Reshaping a nanobody against the histidine kinase ComD

The surface covered by the nanobody was a stretch of β-strands and adjoining loops on ComD, the histidine kinase of the streptococcal competence regulon. It offered a patch of leucine, valine, isoleucine and methionine side chains, bordered by polar and charged groups. All structures and binding effects described here were inferred by computation, and none was observed experimentally.

Target sequence: MDQLTNPILASFLSNRIVGTRSAHIDITINISPKFGEVPLSDLDLYQLLQTSDKAVLKHLRPDTKIHSSYLQMDHSQLFVVELPVLTDSVSKDKELNDLVKTLPNVDYRVGFHEGYLIQIIEVFEPGY

Starting nanobody: EVQLVESGGGLVQAGGSLRLSCVASGITISSYGMAWYRQPPGNERDWVATILGDYTSYADSVKGRFTVSRDNAKNTLYLQMNSLEPEDTATYYCWDGYSDIWGQGTLVTVSS

In silico complex, binder last:
């Protein structure tokens, strides 16, 4: 199964493509095979994705190309955002980090690799 | 046009090793997440390993035996497979998470 079945995720990503008012933002979105149900309530998932998006948007520049990936692991799903940045000094967004701390099955990391900021949110199945 | 070409498959005895390669064209693999999948005969395609920048993750069935890596100068993704078992027999595919493109696959057969 190669398609995203959660309508909240689909709508959220479509809005990111359409809703940028001031910038020519090129965004691509890919979903790995067998992407399963996310073990979060709809409200928690929505809040997590909104806050994740806010954390990324502060790095946007005109003509930025953003890549988002939804990846299925054995015991978790990843929500990945990759975008070019001018500095290798990247750190966790405070608001997103604070939100993730309230969600026991969610991990958050941010890194830099070869000119790209890489934001990873991992949601684990219960018991992992 | 993005293309991924896997190679390095073959017949190997249990306990052996193989290194698979996936050569990419039309993209620069160092900037984006990539993964290996495998499809055992008569079964669905299963996730094997993912690499995202410095992050790597492995399926439980291969953890400790397989290593994913890349060589940016050759635009090539690798899967080092050690301590191979008959249940590792499958067609192995690389996947580009950026363009959602698959390679044609390379067959690995592990005999006991």
């Amino acid at each position: 199964m190669d398609q995203l079945t959660n309508p909240i995720l689909a709508s959220f990503l479509s809005n990111r493509i359409v809703g940028t008012r001031s910038a020519h933002i090129d965004i691509t979105i890919n979903i790995s095979p067998k992407f399963g149900e996310v073990p979060l309530s709809d409200l928690d998932l929505y809040q997590l994705l909104q806050t994740s998006d806010k954390a990324v948007l502060k790095h946007l520049r005109p003509d930025t190309k953003i890549h988002s990936s939804y990846l299925q692991m054995d015991h978790s799903q990843l929500f990945v955002v990759e975008l070019p940045v001018l500095t290798d000094s990247v750190s966790k967004d405070k608001e997103l980090n604070d939100l993730v701390k309230t969600l026991p099955n969610v991990d958050y990391r941010v890194g830099f690799h070869e000119g790209y900021l890489i934001q990873i949110i991992e949601v684990f199945e219960p018991g992992y | 046009e993005v293309q991924l070409v896997e190679s390095g498959g073959g017949l190997v005895q249990a306990g052996g090793s193989l290194r698979l390669s996936c050569v990419a064209s039309g993209i620069t693999i160092s900037s984006y997440g990539m993964a290996w999948y495998r499809q055992p005969p008569g079964n669905e395609r299963d996730w094997v390993a993912t690499i995202l920048g410095d992050y790597t993750s492995y399926a439980d069935s291969v953890k400790g035996r397989f290593t994913v890596s890349r060589d940016n100068a050759k635009n090539t993704l690798y899967l080092q497979m050690n301590s191979l078992e008959p249940e590792d027999t499958a067609t192995y595919y690389c996947w580009d998470g950026y363009s959602d493109i698959w390679g044609q696959g390379t067959l690995v057969t592990v005999s006991s």

Residues were numbered sequentially along each chain, without an antibody numbering scheme. In the starting model, CDR2 lay over the hydrophobic patch, CDR1 near target Tyr116, and CDR3 along target Asn30 and His67. Each round mutated the current lead, meaning the best nanobody so far, and was compared with it.

Round 1 combined S31D and S99N. Ser31 had rested against target Tyr116, while Ser99 had grazed target Asn30. If tested, the pair would be expected to fall behind the starting design. Both new side chains kept the old contacts, but CDR1 lost hydrogen bonds to target His113 and Tyr116. Placing a carboxylate near target Glu114 may have been unfavorable.

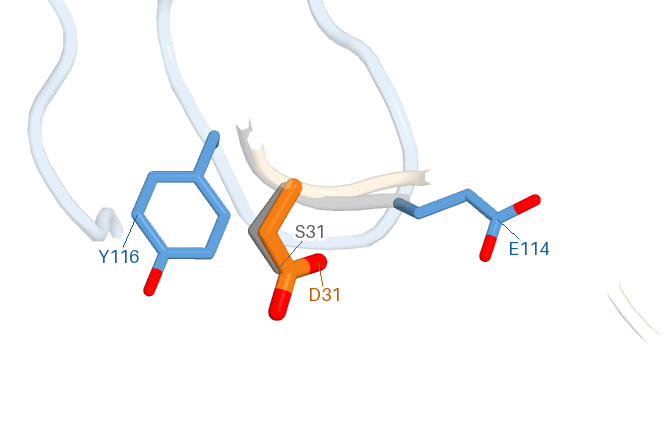
S31D beside target Glu114 and Tyr116, with the old side chain in gray, the new one in orange and target residues in blue. Dashes in these pictures mark polar contacts in a single prediction; the text counts only contacts that most of the models share.

Round 2 introduced G33S, D54E and S57D, at positions that had lightly touched target Glu82, His113 and Met73, respectively. These mutations were predicted to weaken binding greatly. No reliable pose emerged, so contacts could not identify the cause.

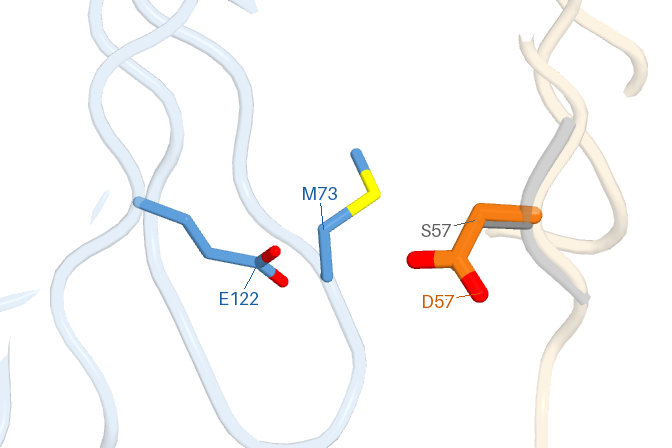
S57D, overlaid on the earlier pose, with target Met73 and Glu122.

Round 3 paired G33R with Y98N. Gly33 had brushed target Glu82, while Tyr98 had lain against target His67 and hydrogen-bonded to target Lys65 and, through the backbone, Asn30. When both were introduced, the modelled complex was much weaker, and its geometry was uncertain. Arginine may have been too bulky for a site held by glycine, although the lost aromatic ring could also have mattered.

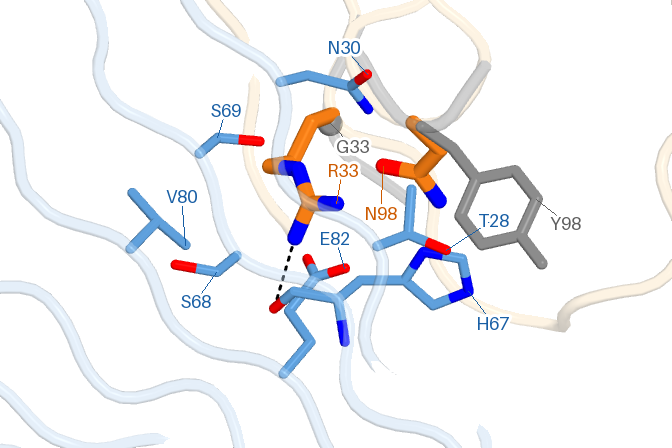
Y98N and G33R with target Asn30, His67, Val80 and Glu82.

Round 4 made G53L, Y55V and Y98E. Gly53 had skimmed target His113 and Ile118, Tyr55 had covered target Leu78, Arg109 and Ile120, and Tyr98 had leaned on target His67. Predicted binding was far worse than that of the current lead. The variant could not be placed confidently, though removing two aromatic rings plausibly sacrificed buried surface.

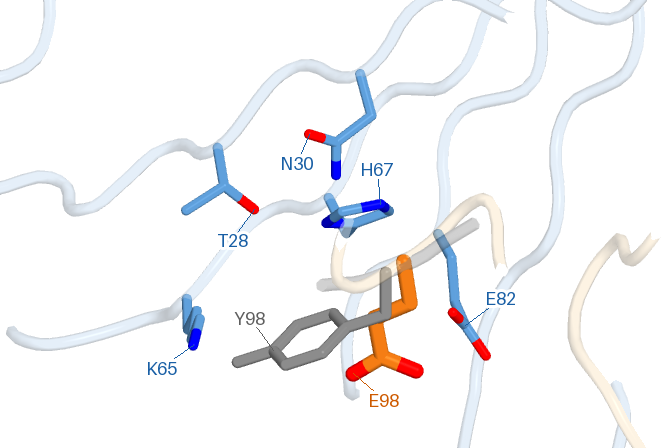
Y98E with target Asn30, Lys65, His67 and Glu82.

Round 5 brought together D54G, Y98V and D100I. The aspartates had made marginal contact with target His113 and Asn30, respectively, while Tyr98 had engaged target Asn30, Lys65 and His67. In a test, this variant would be expected to trail the current lead by a wide margin. No dependable structure resulted, but short, branched valine was probably a poor substitute for a ring lying against histidine.

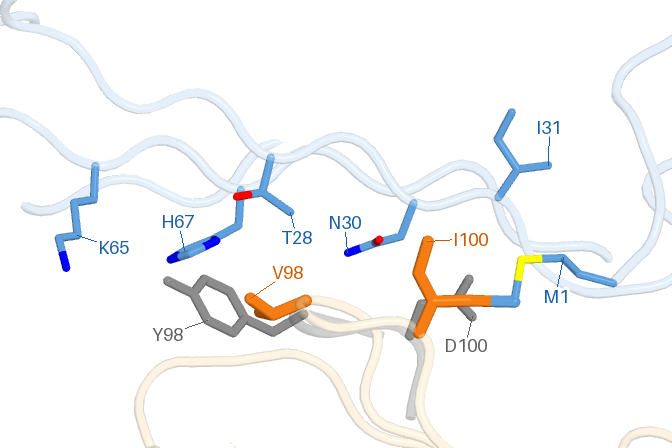
Y98V and D100I with target Asn30, Ile31, Lys65 and His67.

Round 6 combined S31G and G97N. Ser31 had rested on target Tyr116, and Gly97 had made backbone hydrogen bonds to target Asn30 and His67. The pair was predicted to strengthen binding, and the variant became the current lead. Asn97 kept the backbone bonds and added hydrogen bonds to target His67 and Ser69, whereas Gly31 only grazed target Glu82 and Tyr116. An amide, able to donate and accept hydrogen bonds, likely suited these polar strand residues, although neither mutation was tried alone. The CDR1 bonds lost in round 1 disappeared here too, suggesting that they were dispensable.

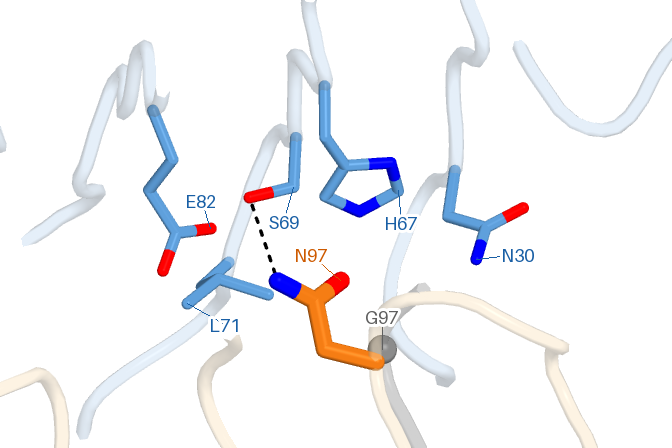
G97N with target Asn30, His67, Ser69 and Leu71.

Round 7 introduced G31D, D54E and N97G. Gly31 had lightly touched target Glu82 and Tyr116, Asp54 had brushed target His113, and Asn97 had bonded to target Asn30, His67 and Ser69. With these mutations, the computed complex was much weaker and had no settled pose. Losing the amide and placing an acid at position 31 were both plausible causes.

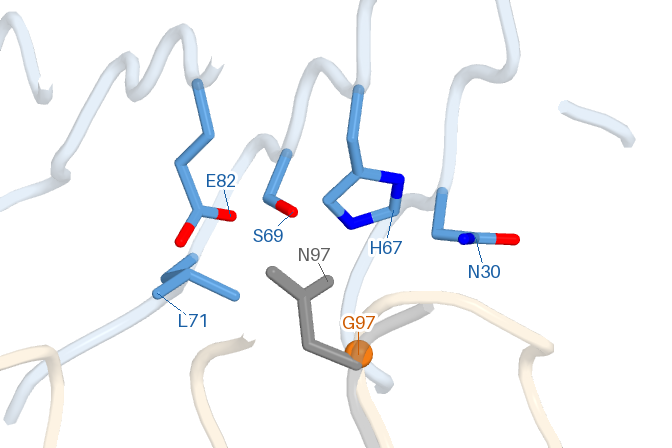
N97G with target Asn30, His67 and Ser69.

Round 8 paired A59N with Y98N. Ala59 had just reached target Asp74, and Tyr98 now lay against target Thr28 and His67. Binding was predicted to be worse than that of the current lead. Yet Asn59 packed against target Asp74, and Asn98 stayed on target His67 while making backbone hydrogen bonds to it and to Asn30. These contacts did not explain the decline, unless the ring's broader reach was worth more.

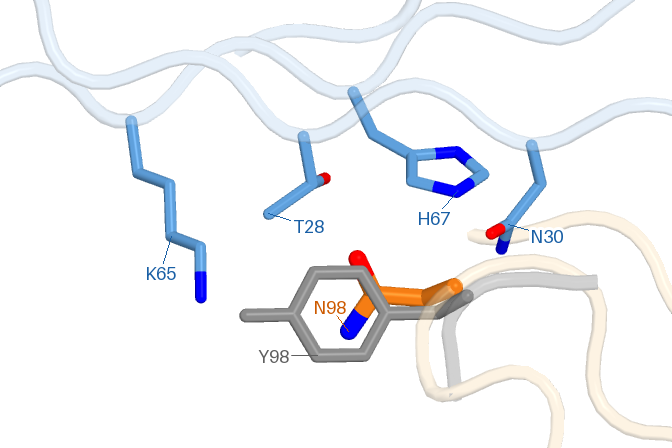
Y98N with target Thr28, Asn30, Lys65 and His67.

Round 9 made Y55K and S99H. Tyr55 had covered target Leu78, Arg109 and Ile120 and hydrogen-bonded to target Glu122, whereas Ser99 had no persistent partner. If tested, the pair would be expected to finish far behind the current lead. No pose was trustworthy, but lysine would presumably have given up aromatic packing and brought positive charge near target Arg109.

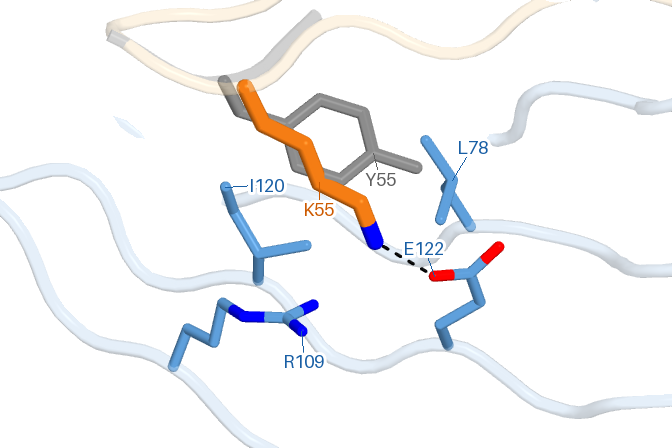
Y55K with target Leu78, Arg109, Ile120 and Glu122.

Round 10 altered CDR2 with T50V, L52I and Y55I. Thr50 had contacted target Met73, Leu52 had nestled among target Leu71, Val80 and Ile120, and Tyr55 had the partners just described. The mutations were predicted to weaken binding sharply. Val50 retained its contact, but Ile52 reached only target Val80 and Ile55 only target Arg109. Hydrophobicity alone was apparently insufficient, since the β-branched replacements covered less of the patch.

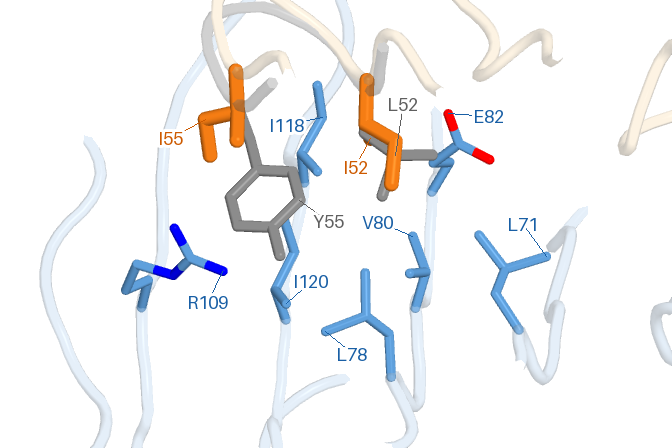
L52I and Y55I with target Leu71, Leu78, Val80, Arg109 and Ile120.

Round 11 combined G31S and L52G. Gly31 had skimmed target Glu82 and Tyr116, and Leu52 had bridged target Leu71, Val80 and Ile120. Once both were introduced, the modelled complex was far weaker, with no clear arrangement. Because serine at position 31 had been compatible with the starting pose, an empty space over the hydrophobic patch seemed the likelier cause.

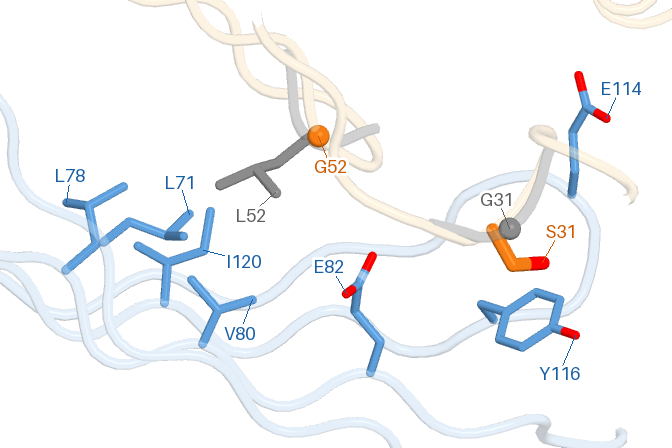
L52G and G31S, overlaid on the earlier pose, with target Leu71, Val80, Tyr116 and Ile120.

Round 12 paired G53S with Y98D. Gly53 had grazed target His113 and Ile118, and Tyr98 had rested on target Thr28 and His67. Computed binding was much poorer than that of the current lead. Ser53 hydrogen-bonded to target His113 and Asp98 to target Asn30 and His67. However, Leu52 left target Val80 and Ile120, and Gly33 lost its backbone bond to target Glu82. The new polar contacts may have come at the cost of proper seating.

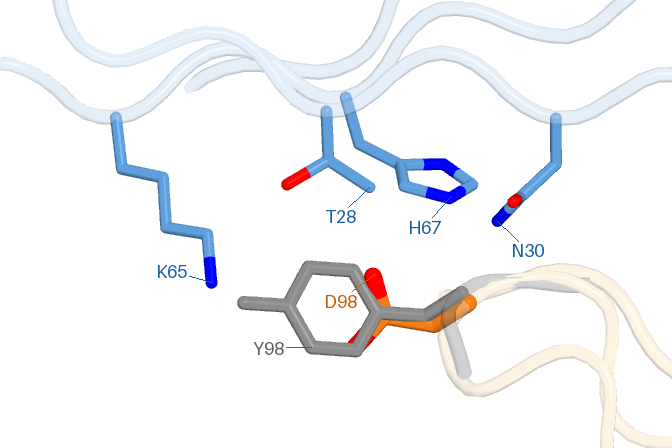
Y98D with target Thr28, Asn30, Lys65 and His67.

Round 13 introduced L52M, Y55S and S99T. Leu52 and Tyr55 had shared the hydrophobic patch around target Ile120, while Ser99 had made no lasting contact. Put to a test, the variant would be expected to fall far short of the current lead. Its pose remained unresolved, but serine was probably too small to replace tyrosine, and flexible methionine may not have reproduced leucine's fit.

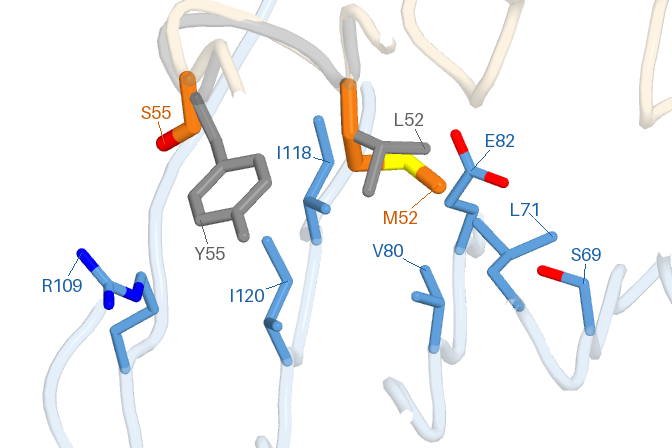
L52M and Y55S, overlaid on the earlier pose, with target Leu71, Val80, Arg109 and Ile120.

Round 14 made the single mutation S57Y, where serine had scarcely reached target Met73. It was predicted to strengthen binding greatly and was carried forward. Tyr57 packed against target Met73 and Leu78 and hydrogen-bonded to target Arg109. Its neighbours adjusted: Thr50 left target Met73, Asp54 bonded to target His113, and Tyr55 exchanged target Leu78 and Glu122 for a bond to the backbone of target Val110. Tyrosine likely suited this boundary because its ring could cover nonpolar surface while its hydroxyl met a polar partner.

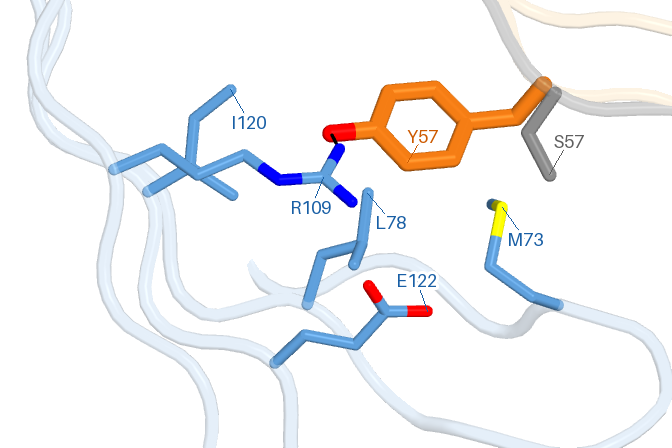
S57Y with target Met73, Leu78 and Arg109.

Round 15 examined G53L alone, replacing a glycine in faint contact with target His113 and Ile118. With leucine in place, the predicted complex was much weaker than that of the current lead. Leu53 packed against target Ile118, but Leu52 lost target Leu71, Tyr32 lost target His67, and Gly33 lost its bond to target Glu82. The resemblance to round 12 suggested that a side chain here disturbed the seating of neighbouring residues.

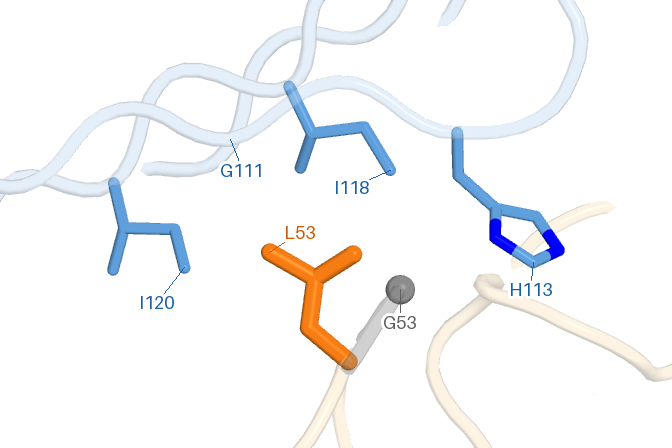
G53L with target Gly111, His113, Ile118 and Ile120.

Round 16 combined Y32H, D54R and S99D. Tyr32 had contacted target His67, Glu82 and Tyr116, Asp54 had bonded to target His113, and Ser99 had lacked a stable partner. Predicted binding was better than that of the current lead, and all three were kept. His32 retained only target Tyr116, Arg54 made no lasting contact, and Asp99 grazed target Asn30 and His67. Meanwhile, Asn97 gained a backbone bond to target Ser69 and packing against it and Leu71. Closer seating of CDR3 may have outweighed hydrogen bonds lost elsewhere, but no single mutation could be credited.

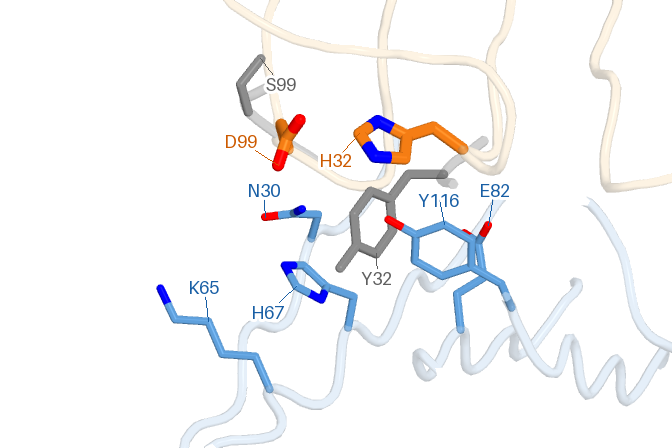
Y32H and S99D with target Asn30, His67, Glu82 and Tyr116.

The best design overall carried S31G, Y32H, D54R, S57Y, G97N and S99D. It had a confidently modelled interface and was predicted to bind far better than the starting nanobody.

Final nanobody: EVQLVESGGGLVQAGGSLRLSCVASGITISGHGMAWYRQPPGNERDWVATILGRYTYYADSVKGRFTVSRDNAKNTLYLQMNSLEPEDTATYYCWDNYDDIWGQGTLVTVSS

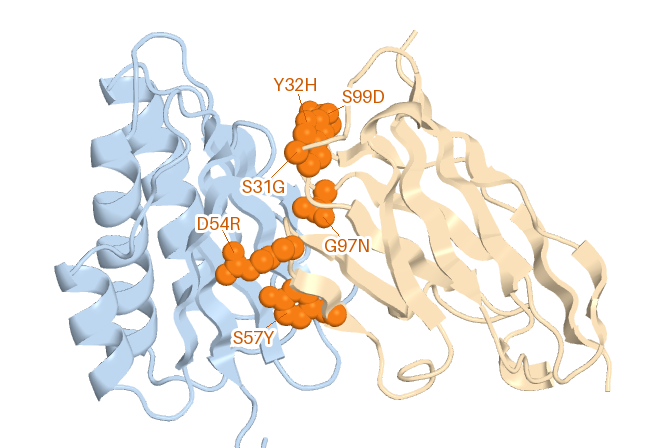
The final complex, with ComD in pale blue, the nanobody in pale orange and side chains that differ from the start as orange spheres.

Taken together, the predictions favored a binder that covered the hydrophobic patch with leucine at position 52 and tyrosines at 55 and 57, the last being the only gain traced to one mutation. Along target Asn30, His67 and Ser69, they favored a hydrogen-bonding amide at binder position 97 beside an aromatic ring at 98. Unmutated binder residues supported this core: Trp95 on target Leu71, Trp47 on target Met73, Tyr37 and Trp102 on target Pro33, and Glu44 and Asp46 in salt bridges with target Lys34.

The predictions argued for keeping glycine at binder position 53 and, less directly, at 33. On the evidence of combined mutations, they also disfavored an acid at 31, reshaping Leu52, and replacing Tyr55 or Tyr98 with nonaromatic side chains. New contacts were not favored when they came with a loss of Leu52's packing on the hydrophobic patch.